# Reshaping a nanobody against a cyclohydrolase helix

On methenyltetrahydrofolate cyclohydrolase from Alistipes sp., this nanobody covers a helix near the start of the chain. The surface offers a nonpolar strip rich in alanine, bordered by charged and polar side chains.

Target sequence: MPKSTDAEKVLRTEAIQAATQYATEVPLRTMRVAYSAFDLLEAMAKDGNPNSLSDAGVGALAIRSAVYGAYMNVLINSADLKDLILAGNLTAEAQAIFEKTKEREISITDSIFKILKSRR

Starting nanobody: QVQLVESGGGSVQAGGSLRLSCAASGNTFSDYVFGWFRQGPGKEREGVASINVRYGTTYYTDSVKGRFTISQDNAKNTIYLQMNSLKPEDTAMYFCAGINIRSILDSGSRDPAYWGRGTQVTVSS

Here is the predicted structure of the unmutated complex.
Amino acid sequence: MPKSTDAEKVLRTEAIQAATQYATEVPLRTMRVAYSAFDLLEAMAKDGNPNSLSDAGVGALAIRSAVYGAYMNVLINSADLKDLILAGNLTAEAQAIFEKTKEREISITDSIFKILKSRR
Amino acid sequence: QVQLVESGGGSVQAGGSLRLSCAASGNTFSDYVFGWFRQGPGKEREGVASINVRYGTTYYTDSVKGRFTISQDNAKNTIYLQMNSLKPEDTAMYFCAGINIRSILDSGSRDPAYWGRGTQVTVSS
């Protein structure tokens, strides 16, 4: 039978796990929001304005930086979760966003450089 | 800070049911883990059940599994303990407690647990 102080320690342990999950999900939400901005950047590049091309390129690099930093925070915090299925689900989503960000950033900046290098 | 007020206690015959309520006022309800605790005559206080409001995760001590259910109503900022198949040994003062999860990971601070005043449950044979 747990004593009064032991019972409070159990509640605190559960509170720490809840806090750790929250601390993992905040940067994961950052990854989702940052990633969604690629749709705007692609629309800007499609609009045909030469000044918009450099803004889109800078934007793509900024999105990659934000996603990479938030992914590190997801990995750091999820390592402290005792629920391994939960941790695996959170890190799997984060990894998918991370890999797609890499692909989309490179695709956008490569096509911008091709356009800029062809200008005469 | 949160203030906790329990209600729903009373007297019931063995085999009966009661539902306890813990009304939370003050700060954001979903930032807390709540627990029900009880203290029987001549016994030390023990944990009964807990709930993580944000994620819905629950925990039960072995002696109440299958008989007691903890739940939440976020619209009313209220935690419930449904107690079925009550036994005389469930007779106790029942307390609600909460711990804020937003600050517990901060260095150099241990947030206090917040306690209600309790509600008496008496189960007669």

Numbering is sequential along each chain, not by antibody convention. All structures and binding changes here are computed, not measured in the lab. Each variant makes swaps in the baseline, the best nanobody so far, and only improvements carry forward.

## Y59S and A113G

Do Y59S and A113G leave the nanobody binding better or worse than the baseline?

Prediction: Neither; binding looks about equal. In CDR2, Y59 rests against target E14, which serine hardly reaches. In CDR3, glycine gives up A113's contact with target E8. The nanobody's R45 and W115 engage that glutamate instead, perhaps compensating. The baseline stays.

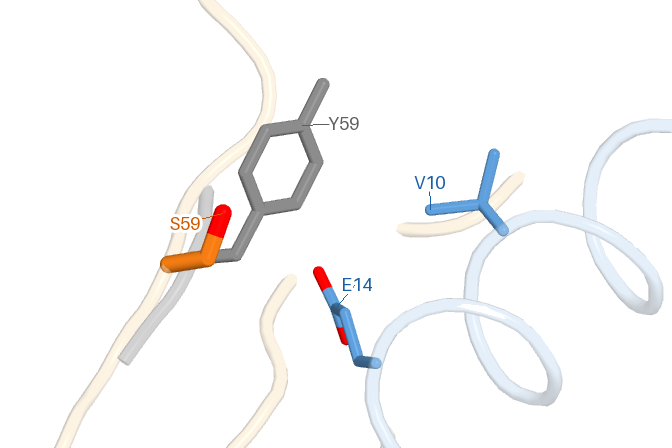
Y59S near target V10 and E14, with the old side chain gray, the new one orange and target residues blue. Throughout, dashed lines are the polar contacts of just the one model drawn; a bond that most other predictions lack is treated as absent in the text.

## F34P and R54K

Do F34P and R54K weaken or strengthen the grip?

Prediction: They weaken it greatly. Originally, CDR1's F34 grazes target L11 and CDR2's R54 lies against target Y22. The variant has no reliable pose, possibly because proline disrupts the backbone supporting CDR1.

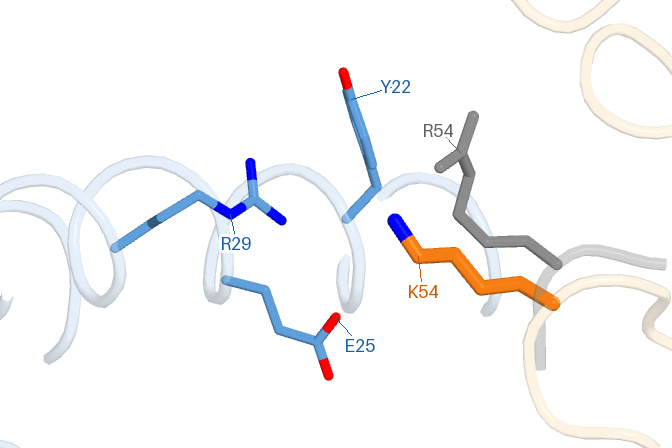
R54K overlaid on the earlier pose, near target Y22, E25 and R29.

## N52R and D111E

Does the variant with N52R and D111E hold on as well as before?

Prediction: Yes, and even better. CDR2's N52 only brushes target A18. The longer, positive arginine forms a salt bridge with target E14, lies along Q17 and A18, and hydrogen-bonds to Q21, though the nanobody's S50 loses its bond to target E14. CDR3's E111 keeps the backbone hydrogen bond to target R12. Arginine seems the likelier contributor, but neither swap is tested alone. Both enter the baseline.

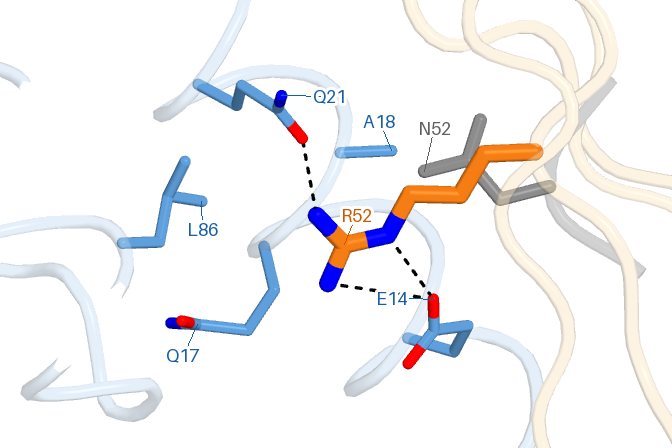
N52R among target E14, Q17, A18 and Q21.

## R54I and I101L

Say we introduce R54I and I101L. Gain, loss or no real change in binding?

Prediction: Loss. Isoleucine preserves position 54's contact with target Y22. In CDR3, I101 covers target A15, A18 and A19, while leucine misses A15. Its different branching may fit this alanine patch less closely.

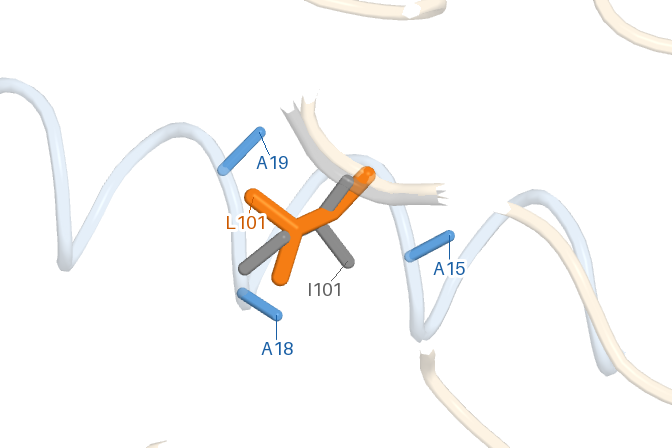
I101L beside target A15, A18 and A19.

## V33A and R52Y

Is binding better or worse with V33A and R52Y?

Prediction: Far worse, with no dependable pose. CDR1's V33 sits against target E14 and A15. Alanine offers less bulk there, and tyrosine cannot reproduce R52's salt bridge, so either could be responsible.

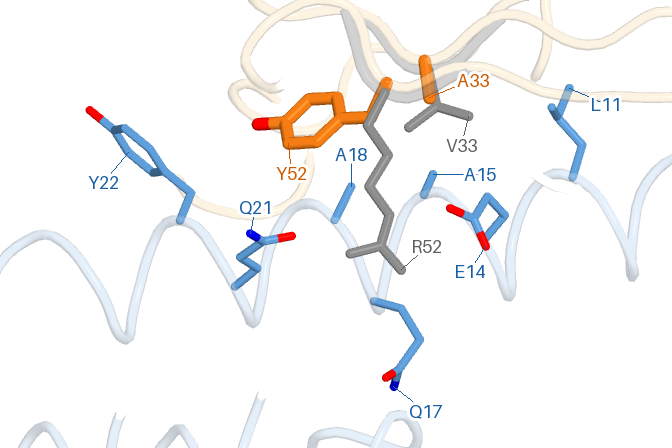
R52Y and V33A overlaid on the earlier pose, near target E14, A15 and Q21.

## R52Y and I99V

Does pairing R52Y with I99V tighten or loosen the grip?

Prediction: It loosens it sharply, leaving the placement uncertain. CDR3's I99 nestles against target L11, R12 and A15. Shortening it may compound the loss of charge at nanobody position 52.

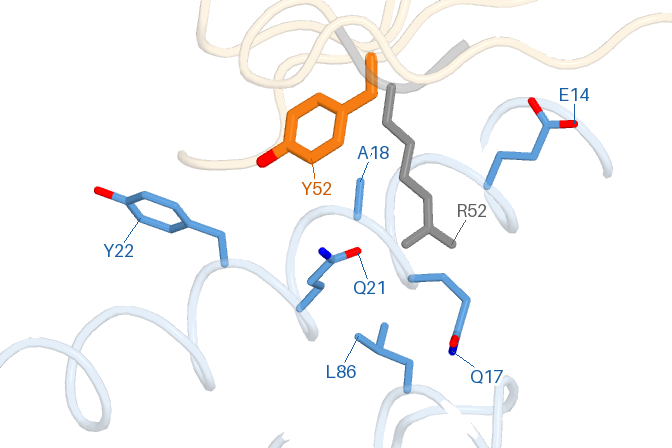
R52Y near target E14, Q17, A18 and Q21.

## R52L and Y55L

With R52L and Y55L, does the nanobody hold on as well?

Prediction: No, far less well, and no convincing pose emerges. CDR2's Y55 hydrogen-bonds to target E25 and the backbone of Y22. Leucine side chains can replace neither those bonds nor the polar contacts of the nanobody's R52, a plausible cause.

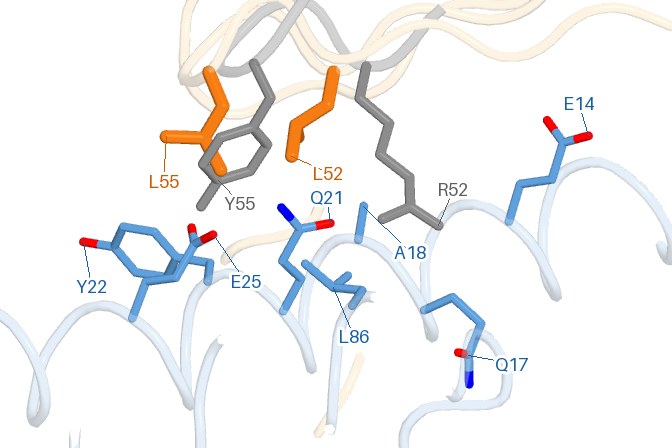
R52L and Y55L near target E14, Q21, Y22 and E25.

## Y55S and S109G

Suppose we make Y55S and S109G. Gain, loss or no real change?

Prediction: Gain. Serine gives up the tyrosine's bonds but hydrogen-bonds to target Q21. The nanobody's T57 now bonds to that glutamine too, and its Y59 reaches target D83. CDR3's G109 retains a backbone bond to target R12, a link that needs no side chain from the nanobody. Removing the ring may let CDR2 settle differently, though glycine could also contribute. Both swaps join the baseline.

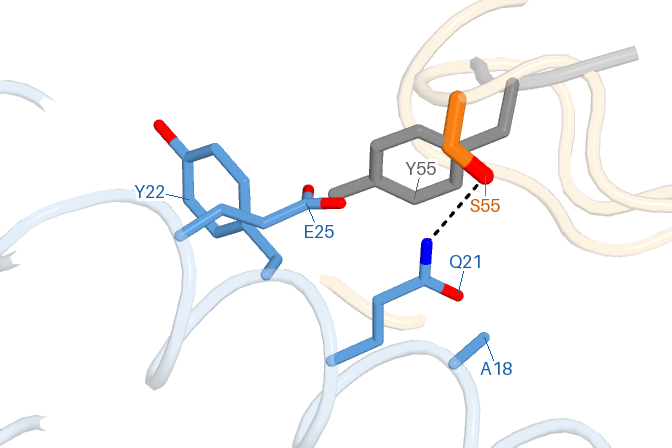
Y55S near target A18, Q21, Y22 and E25.

## R54D and S55Q

Do R54D and S55Q leave the nanobody with a better or worse hold on the target?

Prediction: Far worse. Aspartate loses R54's contact with target Y22, and glutamine only skims target Q21 where serine bonded. The nanobody's R52 salt bridge and T57 hydrogen bond also vanish, suggesting a wider disturbance of CDR2.

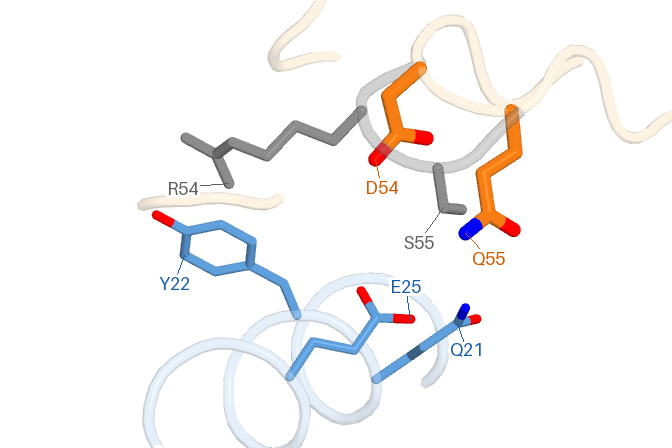
S55Q and R54D near target Q21, Y22 and E25.

## A97L and I101L

Do A97L and I101L strengthen or weaken the hold?

Prediction: They weaken it severely, leaving no trustworthy pose. CDR3's A97 scarcely meets target L11, and leucine might crowd the loop's base. I101L again changes the shape covering the target's alanines.

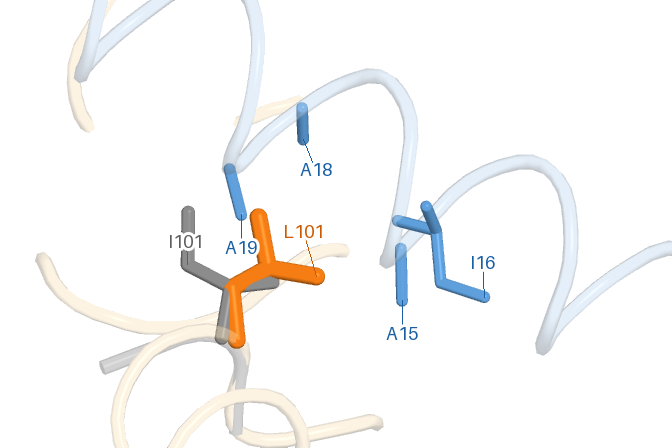
I101L overlaid on the earlier pose, near target A15, I16, A18 and A19.

## A97S and I101L

Does the variant with A97S and I101L keep the baseline's grip?

Prediction: No, it holds far less well and cannot be placed reliably. Serine is small, so bulk at position 97 is an incomplete explanation. Suspicion falls on the recurring I101L over the target's alanines, although it never appears alone.

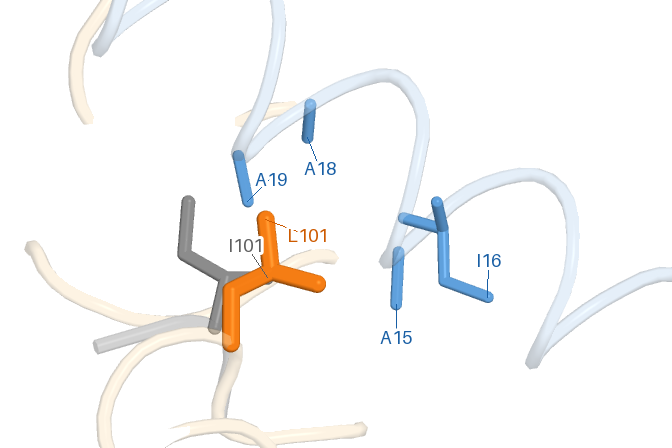
I101L superimposed on the earlier pose, beside target A15, I16, A18 and A19.

## S50G and Y59F

Say we build in S50G and Y59F. Gain, loss or little change?

Prediction: Loss. In CDR2, glycine removes S50's light touch on target E14. Phenylalanine still meets that glutamate but lacks the hydroxyl that bonds to target D83. The nanobody's S55 and T57 also lose their bonds to target Q21, so a thinner polar network may be the cause.

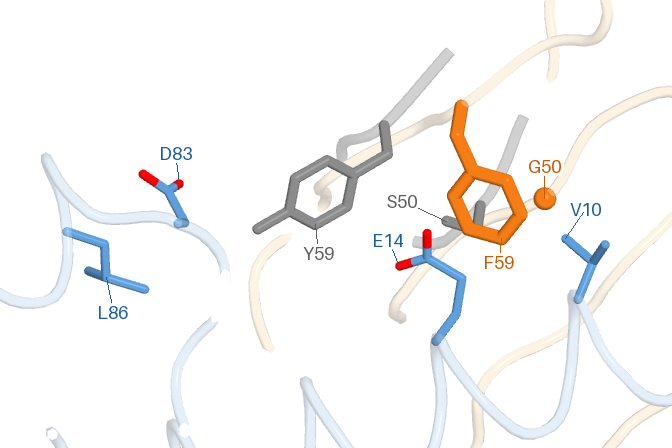
Y59F and S50G near target V10, E14, D83 and L86.

## R54T and I101E

Is the nanobody a better or worse binder with R54T and I101E?

Prediction: Far worse, without a credible pose. Threonine shortens the side chain facing target Y22. Glutamate brings a charge to target A15, A18 and A19, where burying it would probably be costly.

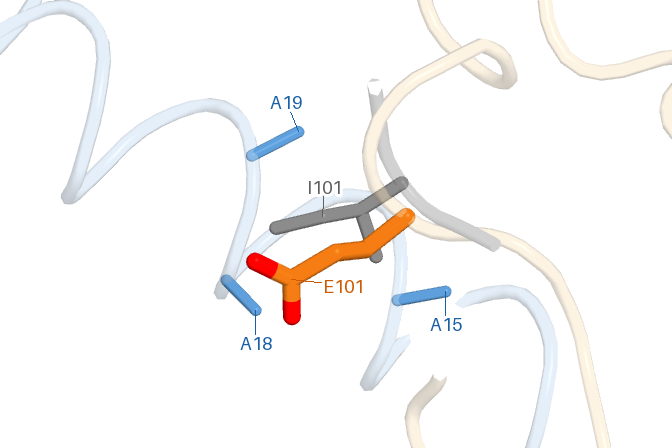
I101E beside target A15, A18 and A19.

## R52W and I104E

Do R52W and I104E loosen or tighten the grip?

Prediction: They loosen it greatly, and the pose is unresolved. Tryptophan cannot supply R52's salt bridge to target E14. CDR3's I104 lies against target A15 and I16, nonpolar neighbors that likely suit glutamate poorly.

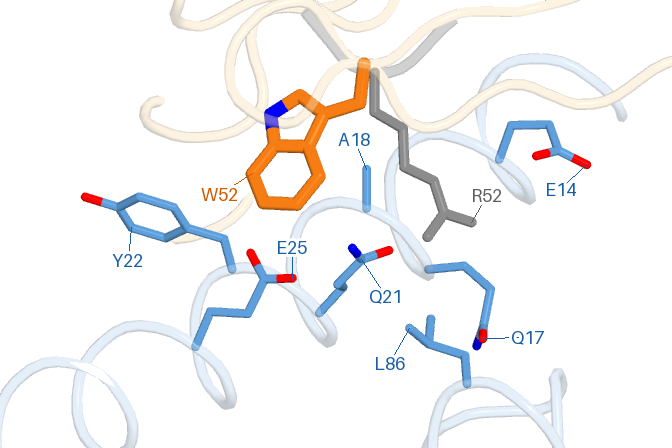
R52W near target E14, Q17, A18 and Q21.

## S55M and T57N

Does the nanobody still hold on as well with S55M and T57N?

Prediction: Yes, better still. Methionine trades serine's hydrogen bond for close contact with target A18, Q21 and Y22. Asparagine maintains position 57's bond to target Q21, while the nanobody's Y59 leaves target E14. A flexible nonpolar chain beside a polar partner may suit this mixed surface. The pair updates the baseline.

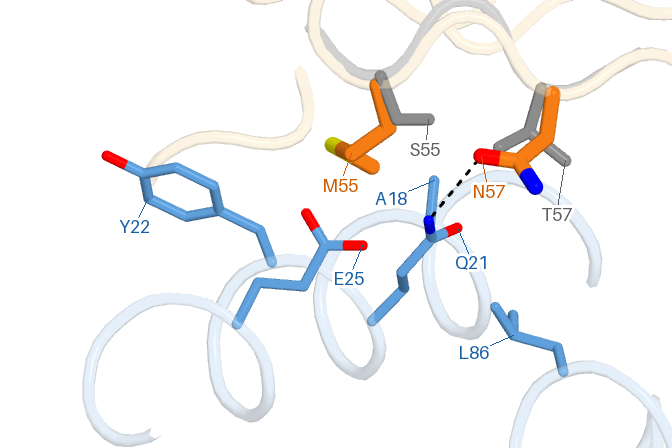
S55M and T57N near target A18, Q21 and Y22.

## V33I and N57Q

Suppose we add V33I and N57Q. Gain, loss or no real change?

Prediction: A large loss. Isoleucine keeps valine's contacts with target E14 and A15, and glutamine still bonds to target Q21. Packing is lost between the nanobody's F37 and target V10, and between its Y59 and target D83. These modest shifts do not explain so large a drop.

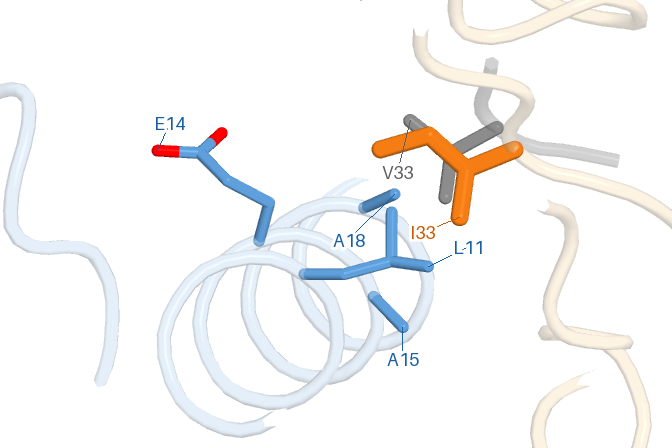
V33I near target L11, E14, A15 and A18.

## V33K and R54L

With V33K and R54L, does the nanobody bind better or worse than the baseline?

Prediction: Far worse, with no clear placement. Lysine may be too long for valine's space against target E14 and A15, despite the nearby negative charge. Leucine also replaces the arginine facing target Y22, so the cause is uncertain.

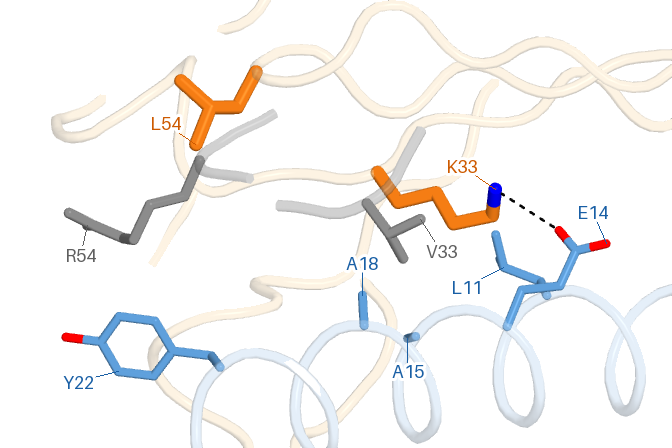
V33K and R54L near target E14, A15 and Y22.

## The design with N52R, Y55M, T57N, S109G and D111E

The best design is the baseline reached with S55M and T57N. It is predicted to bind far better than the start, through a confidently modelled interface.

Final nanobody: QVQLVESGGGSVQAGGSLRLSCAASGNTFSDYVFGWFRQGPGKEREGVASIRVRMGNTYYTDSVKGRFTISQDNAKNTIYLQMNSLKPEDTAMYFCAGINIRSILDSGGREPAYWGRGTQVTVSS

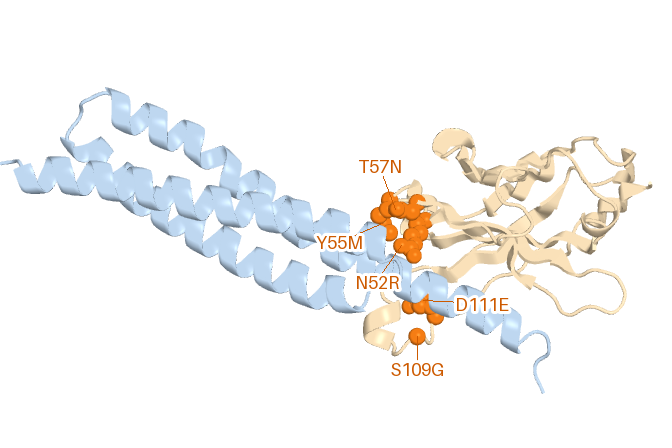
The final complex, with the target pale blue, the nanobody pale orange and side chains that differ from the start as orange spheres.

## What this target wants

The predictions favor nonpolar cover along the helix. The nanobody's V33, I99, I101, I104 and L105 meet the strip formed by target L11, A15, I16, A18 and A19. Framework F37 and W115 cover the helix's beginning, while positions 109 and 111 hold target R12 through backbone bonds.

Along the polar edge, the favored nanobody has arginine at 52 to reach target E14 and Q21, and R54 and a flexible M55 against target Y22. It also has a short hydrogen-bonding side chain at 57 for target Q21, and tyrosine at 59 for target D83.

The predictions argue against replacing the nanobody's R52 or R54, resizing V33, changing I101 even to leucine, or putting charge at 101 or 104. Every swap comes paired with another, so these lessons about single positions remain inferences.